Designing a minibinder against a fungal prolyl 4-hydroxylase domain

The surface covered by the binder was a broad, largely hydrophobic stretch of beta strands, bordered by loops and short helices. It belonged to a prolyl 4-hydroxylase alpha subunit Fe(2+) 2OG dioxygenase domain-containing protein from leotiomyceta. Every structure and binding outcome described here was predicted by computation, and none was measured.

The target sequence: MMEDLQVTRYLEGQQYTNHYDWAANPAARNQTTNRETTFFAVLDVECASCGTRFPKISVDWGVEDERWCNLVDCAAQTELTVRAVAGSAVFWRNLHSDGTGDARTLHAGLPAVGGKKIGLNIWTRRGV

The starting binder, 64 residues long: KKLDPYLSKNSFLEIPSYEEFKKMSKEEKKEFKEKVDKFIKENNKDHLKIQDGKTGLILDFYGK

In silico complex, binder last:
């Protein structure tokens, strides 16, 4: 099941601090489904360092193809930081195959310093 | 294993600008959702993927 498209606006200085898109206890929230995947596309961006940070994912960019640096901050070795590039998208699985939440998907929308960012969020849900 | 950047013809999604998105009809937005749904189904084996809609470059990322 796919949720309706959601436009997300980050105005000057706005951020979205570390969170998960999945619910740890859906039943406590009267939910029969959970967010299985997240698709986040950048429609417009004016800010320079307003990407999406995944503090629990580490990548050694020194051994990877340099083209990654067009889409990620290659200086951020211990916290994967996906750049906000117009026309780009990031997609991830929130849930392990057994339906439990994947702790590696902890993420933040970094502060929109220097102007706005307009994203498009698309979530899919699976039954719990 | 290193991350493997490559062009994926079946996983490419063209991402509209915000101005283009605002001009899309209800039917065009439905068609875009269907394209995203297909992308997700084709890529549901990976933990995280990043896609550049302007150049068609898709960078596959595996969590360990």
């Amino acid at each position: 099941m796919m949720e309706d498209l959601q436009v997300t606006r980050y105005l000057e200085g706005q951020q979205y601090t570390n969170h998960y898109d999945w619910a740890a206890n859906p039943a406590a929230r009267n939910q029969t489904t959970n967010r299985e995947t997240t698709f986040f596309a950048v429609l417009d961006v004016e800010c320079a360092s307003c990407g999406t940070r995944f503090p629990k994912i580490s990548v050694d960019w020194g051994v990877e193809d340099e083209r990654w640096c067009n889409l990620v901050d290659c200086a951020a070795q211990t916290e994967l930081t996906v750049r906000a590039v117009a026309g780009s998208a990031v997609f991830w699985r929130n849930l392990h195959s057994d339906g439990t939440g994947d702790a590696r998907t902890l993420h933040a929308g970094l502060p929109a310093v220097g102007g706005k960012k307009i994203g498009l969020n698309i979530w899919t849900r699976r039954g719990v | 294993k290193k991350l493997d950047p490559y062009l994926s013809k079946n996983s490419f999604l063209e991402i509209p600008s915000y101005e283009e998105f605002k001009k899309m009809s209800k039917e065009e937005k439905k068609e875009f959702k269907e394209k995203v749904d297909k992308f997700i189904k084709e890529n549901n084996k990976d933990h995280l993927k990043i896609q550049d809609g302007k150049t068609g470059l898709i960078l596959d990322f595996y969590g360990k």

Two binder helices lay over target residues including L5, F39, L43 and L120. The binder's first strand paired with the target's backbone at A89 and F91, while its second strand and N-terminal loop approached the target's W68. Each mutant was made from the current lead, initially this design, and compared with it.

The first mutant combined P to A at position 5 with G to P at position 53, and predicted affinity was about the same. In the N-terminal loop, alanine lost proline's contact with target D65. P53, having no backbone NH, rested against target G87 and S88 in place of glycine's hydrogen bond to G87. Neither mutation was kept.

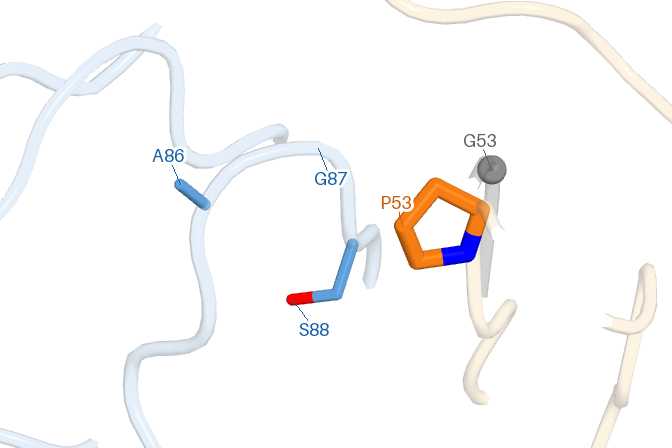
G to P at position 53 near target G87 and S88, with the old side chain gray, the new one orange and target residues blue. Only one of the repeated predictions is pictured each time, with dashes for its possible hydrogen bonds; the discussion ignores those that don't recur across predictions.

P to M at position 5, with F to I at position 61, also left predicted affinity level. Methionine reached beyond target D65 to R67 and W68. On the second strand, the smaller isoleucine held target W68 and L80 but lost I57 and V59, so a gain may have offset a loss.

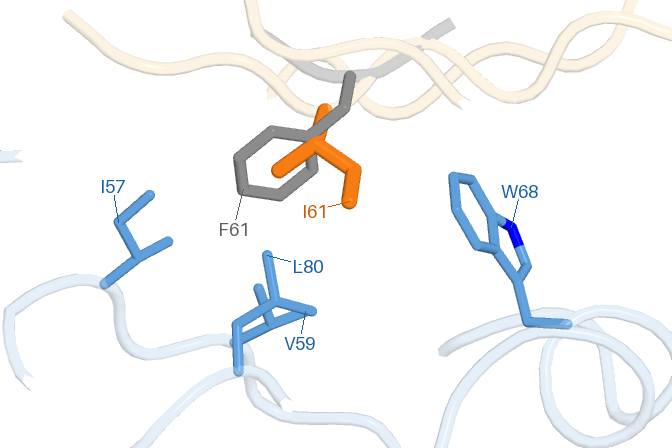
F to I at position 61, with target I57, V59, W68 and L80.

Next came N to F at position 43 and K to W at position 64, with no real change in predicted affinity. Phenylalanine in the second helix only grazed the target. The terminal tryptophan found target I57 and R104, which lysine had not engaged, but binder F39 lost contact with target F91.

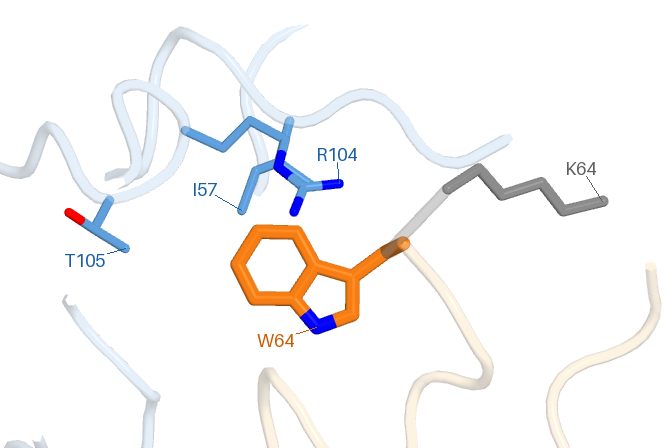
K to W at position 64, with target I57, R104 and T105.

Predicted affinity held steady with I to V at position 50 and K to R at position 64. On the first strand, the shorter valine lost target W68 but still met L71, V82 and V90, apparently enough for this hydrophobic patch. Arginine merely brushed target R104.

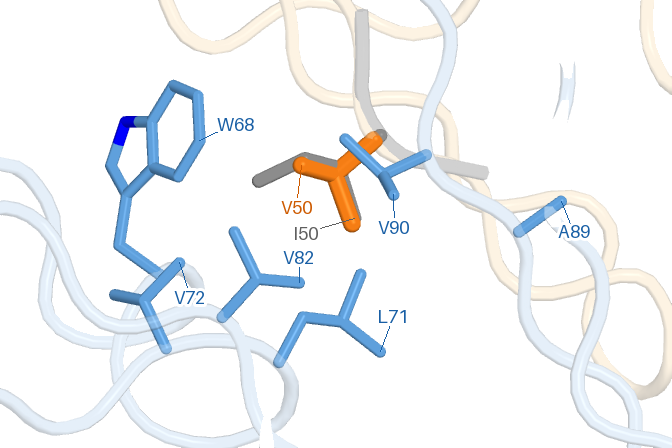
I to V at position 50, with target W68, L71, V82 and V90.

K to Q at position 2 and L to M at position 59 gave a similar predicted affinity too. Glutamine made only a glancing approach to target E64. Methionine kept leucine's contact with target W68 and gave up L71.

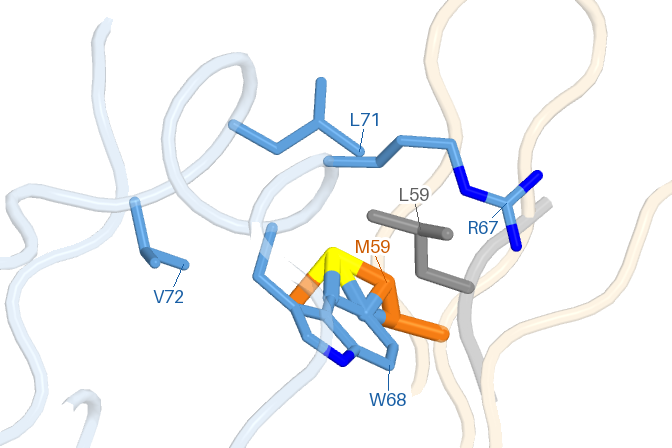
L to M at position 59, with target W68 and L71.

I to L at position 50, alone, made little difference to predicted affinity. Yet leucine retained none of isoleucine's stable contacts with target W68, L71, V82 and V90, so the contacts did not explain the result. The starting design remained the lead.

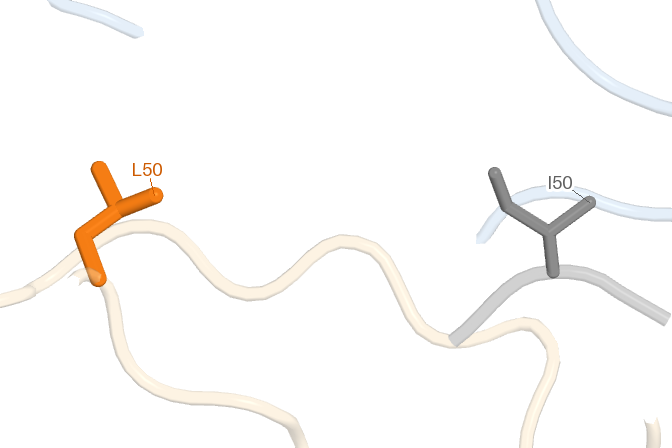
I to L at position 50, with the old binder overlaid on the new pose and no target residue near enough to draw.

With L to F at position 3 and H to F at position 47, predicted affinity was higher. L3 had leaned on target E64 and W68; F3 lay against V59 and E64 and made backbone hydrogen bonds to E64 and W68. Just before the first strand, F47 preserved histidine's backbone pairing with target R93 and contact with R104, adding I57 and T105. A more hydrophobic ring plausibly suited that site, though the credit could not be divided. Both mutations entered the current lead.

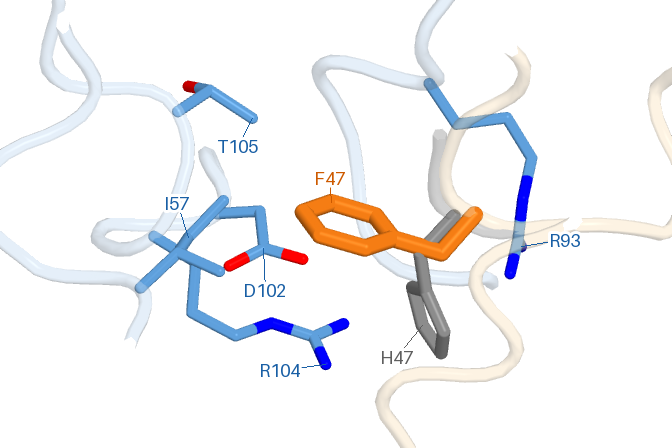
H to F at position 47, with target I57, R93, R104 and T105.

F to R at position 39 lowered predicted affinity. From the second helix, phenylalanine had nestled against the target's own F39 and F91, whereas arginine made no lasting contact. A charged side chain was probably a poor match for those rings.

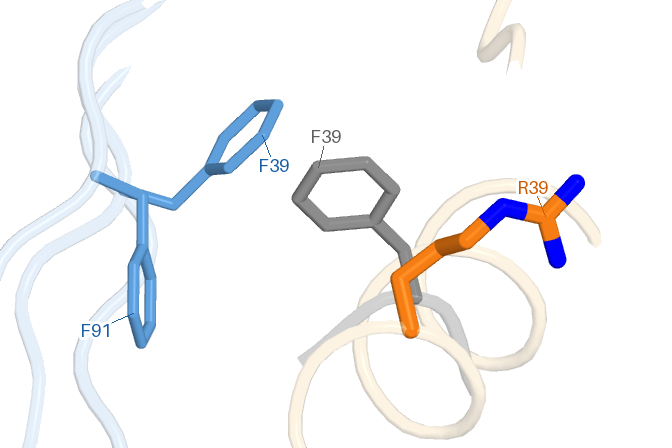
F to R at binder position 39, with target F39 and F91.

For P to V at position 16, predicted affinity was far lower. Both residues only skimmed target L43, and although binder D46 lost a hydrogen bond to target R93, the contacts hardly explained so large a drop. Proline may have shaped the loop leading into the first helix.

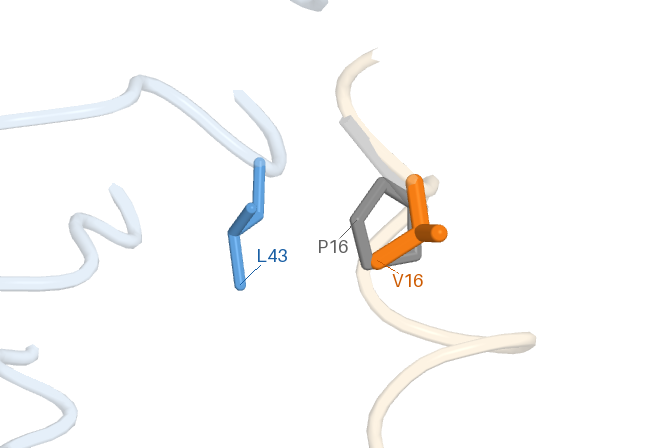
P to V at position 16, with target L43.

F to Y at position 3, together with F to I at position 39, left predicted affinity essentially unchanged. Tyrosine reproduced phenylalanine's contacts. Isoleucine lost target F39 but stayed against F91, suggesting that a smaller hydrophobe could serve where arginine had not. The lead was retained.

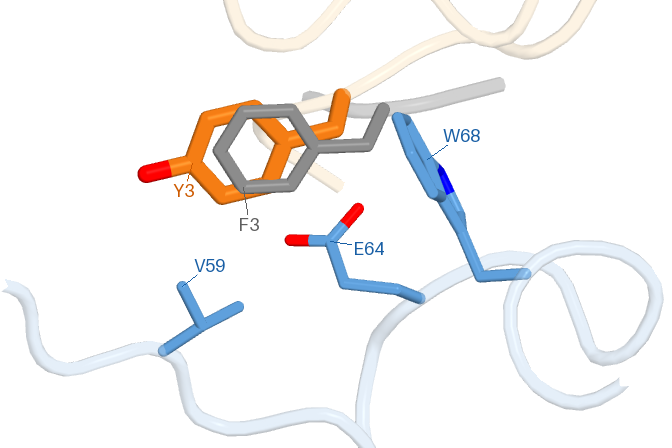
F to Y at position 3, with target V59, E64 and W68.

K to I at position 33 and I to L at position 50 brought predicted affinity down. In the second helix, lysine had formed a salt bridge with target D4, hydrogen-bonded to the backbone of E3 and touched M2 and L5; isoleucine kept only L5. This time L50 reached the hydrophobic patch. Since that mutation had been neutral in the starting design, losing lysine was the likelier cause.

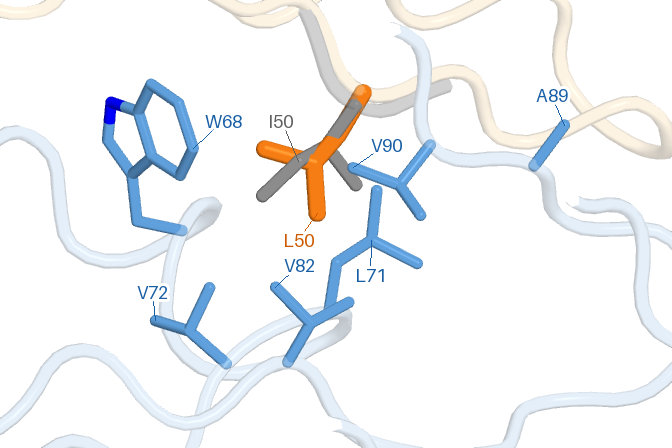
I to L at position 50, with target W68, L71, V82 and V90.

Predicted affinity also fell with F to L at position 3 and F to N at position 47. Leucine traded target V59 for W61 and lost the hydrogen bond to W68. Asparagine maintained backbone pairing with target R93 but left I57, R104 and T105. This supported the value of the aromatic pair without separating its members.

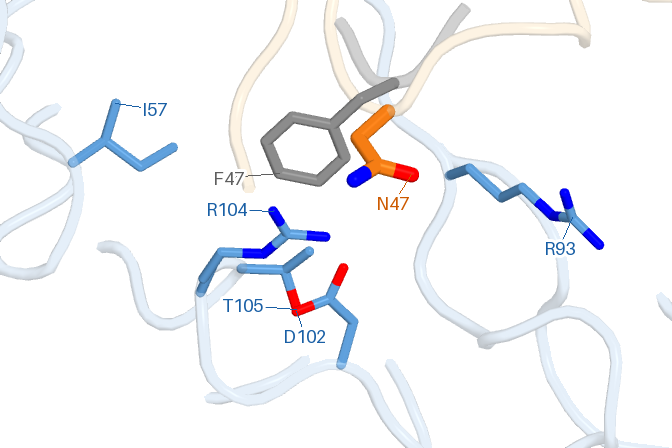
F to N at position 47, with target I57, R93, R104 and T105.

L to I at position 59 was neutral for predicted affinity. Isoleucine kept target W61 and W68 and added L71, while binder P5 lost target D65. This strand position seemed to accept several hydrophobic shapes.

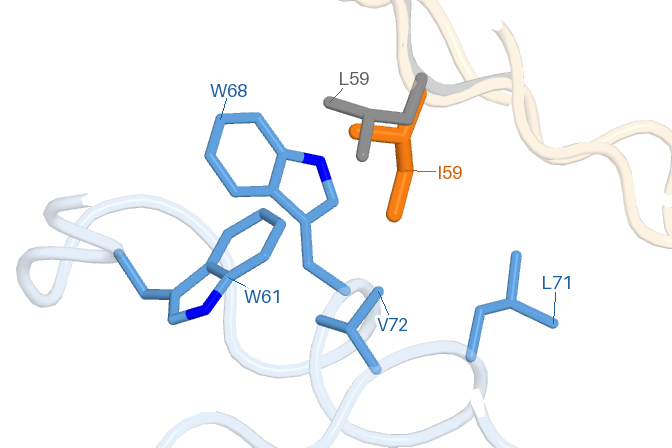
L to I at position 59, with target W61, W68 and L71.

K to P at position 45 raised predicted affinity. In the loop between the second helix and the first strand, lysine had scarcely reached target R93. Proline settled against target F91 and W92, and its backbone hydrogen-bonded to R93. Its ring probably both stiffened the loop and supplied a nonpolar surface for the aromatics. The current lead now carried F3, P45 and F47.

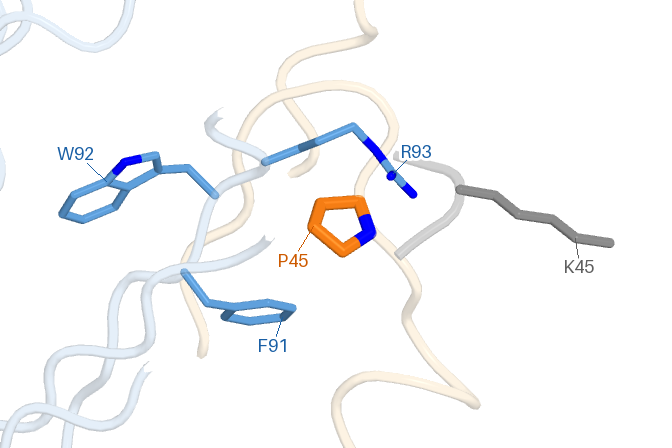
K to P at position 45, with the old binder overlaid on the new pose, beside target F91, W92 and R93.

After D to E at position 4, predicted affinity stayed about where it was. Neither acidic loop residue had a persistent target contact, and the loss of binder Y18's hydrogen bond to target R9 carried no evident cost.

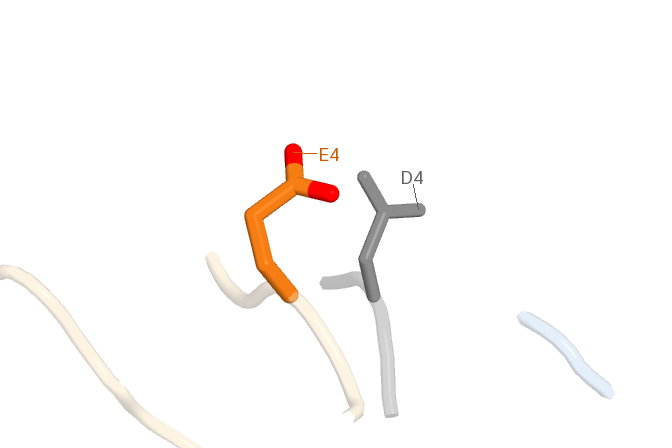
D to E at position 4, with no target residue near enough to draw.

K to L at position 33, paired with P to Q at position 45, gave lower predicted affinity. Leucine touched target M2, L5 and I122 but could not replace lysine's salt bridge or hydrogen bonds. Glutamine kept the backbone bond to target R93 while losing F91 and W92. Either change could have contributed.

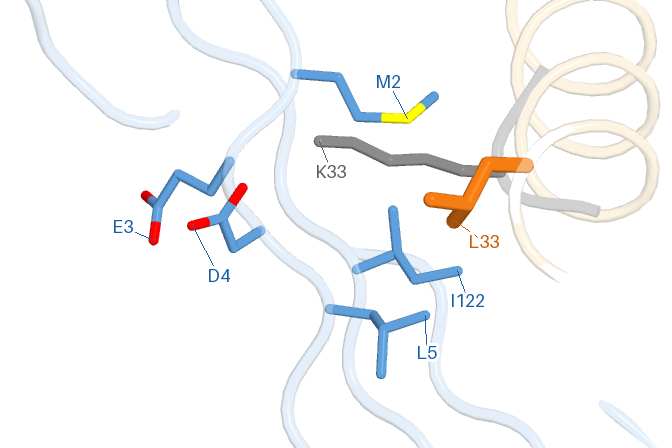
K to L at position 33, with target M2, E3, D4, L5 and I122.

Predicted affinity dropped with F to D at position 32 and G to R at position 53. Phenylalanine in the second helix had covered target L120; aspartate, ill suited to a nonpolar surface, abandoned it and only brushed L5. Arginine lost glycine's faint contact with target G87 and S88. The two effects were not separated.

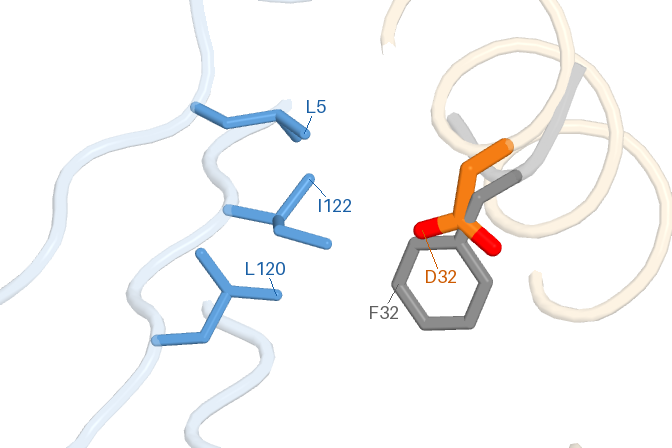
F to D at position 32, with target L5, L120 and I122.

K to E at position 2 and L to P at position 48 sent predicted affinity far lower. Position 2 lost its backbone hydrogen bond to target E64, and the new negative charge may have been unwelcome there. P48 still met target F54, L80 and W92, exchanging V90 for I57, but binder P45 lost its bond to target R93. Proline may have distorted the first strand, though it was not tested alone.

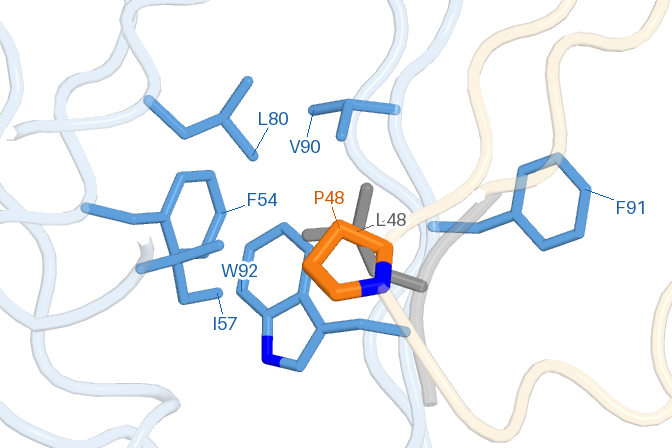
L to P at position 48, with target F54, L80, V90 and W92.

V to F at position 36, with K to D at position 49, reduced predicted affinity. The larger helix residue added target M2 to valine's F39 and I122, but binder K33 and D37 lost interactions with M2, perhaps through crowding. Aspartate preserved strand pairing with target F91 but lacked lysine's long aliphatic stem to lie against the ring. Neither mutation was kept.

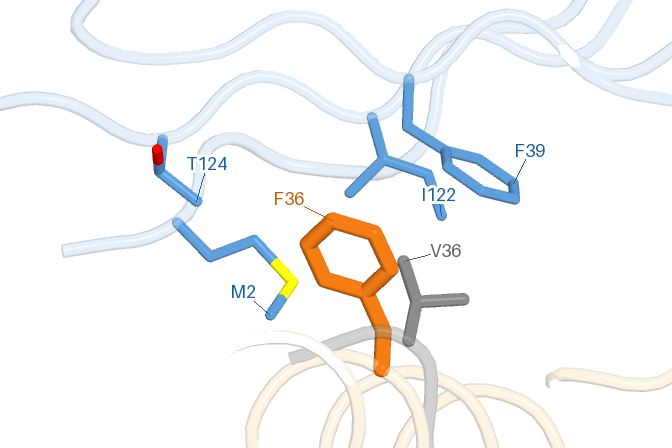
V to F at position 36, with target M2, F39 and I122.

The best design overall therefore carried L to F at position 3, K to P at position 45 and H to F at position 47. Its predicted affinity was far higher than that of the start, and its interface was modelled with confidence.

The final sequence: KKFDPYLSKNSFLEIPSYEEFKKMSKEEKKEFKEKVDKFIKENNPDFLKIQDGKTGLILDFYGK

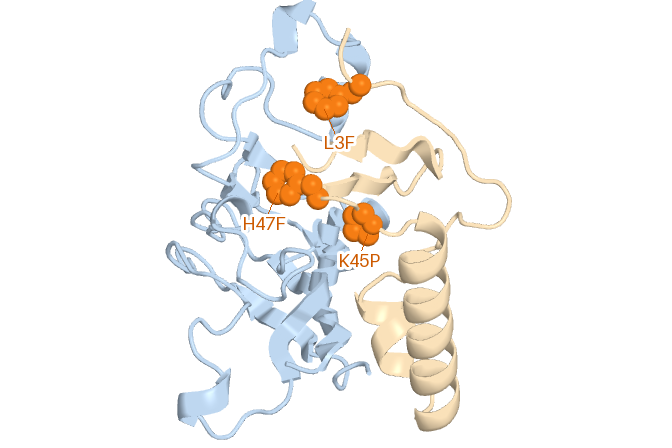
The final complex, with the target pale blue, the binder pale orange and side chains that differ from the start as orange spheres.

For this target, the predictions favored backbone pairing from binder positions 47, 49 and 51 to target R93, F91 and A89, supported by hydrophobic side chains at 48 and 50. They favored proline at 45 against target F91 and W92, and an aromatic pair: position 3 near target E64, and 47 against I57 and R104. On the second helix, they favored nonpolar residues at 32, 36 and 39 over target L120, I122, F39 and F91, with lysine at 33 beside target D4. Binder I15, Y18 and F21 also carried the modelled interface but were never varied.

Positions 50, 59 and 61 tolerated some hydrophobic exchanges, and extra contacts alone did not ensure higher predicted affinity. The predictions argued most directly against arginine at binder position 39 and valine in place of P16. Less certainly, because the mutations came in pairs, they argued against replacing K33 with a hydrophobe, putting an acid at 2, 32 or 49, enlarging V36, or placing proline at 48 in the pairing strand.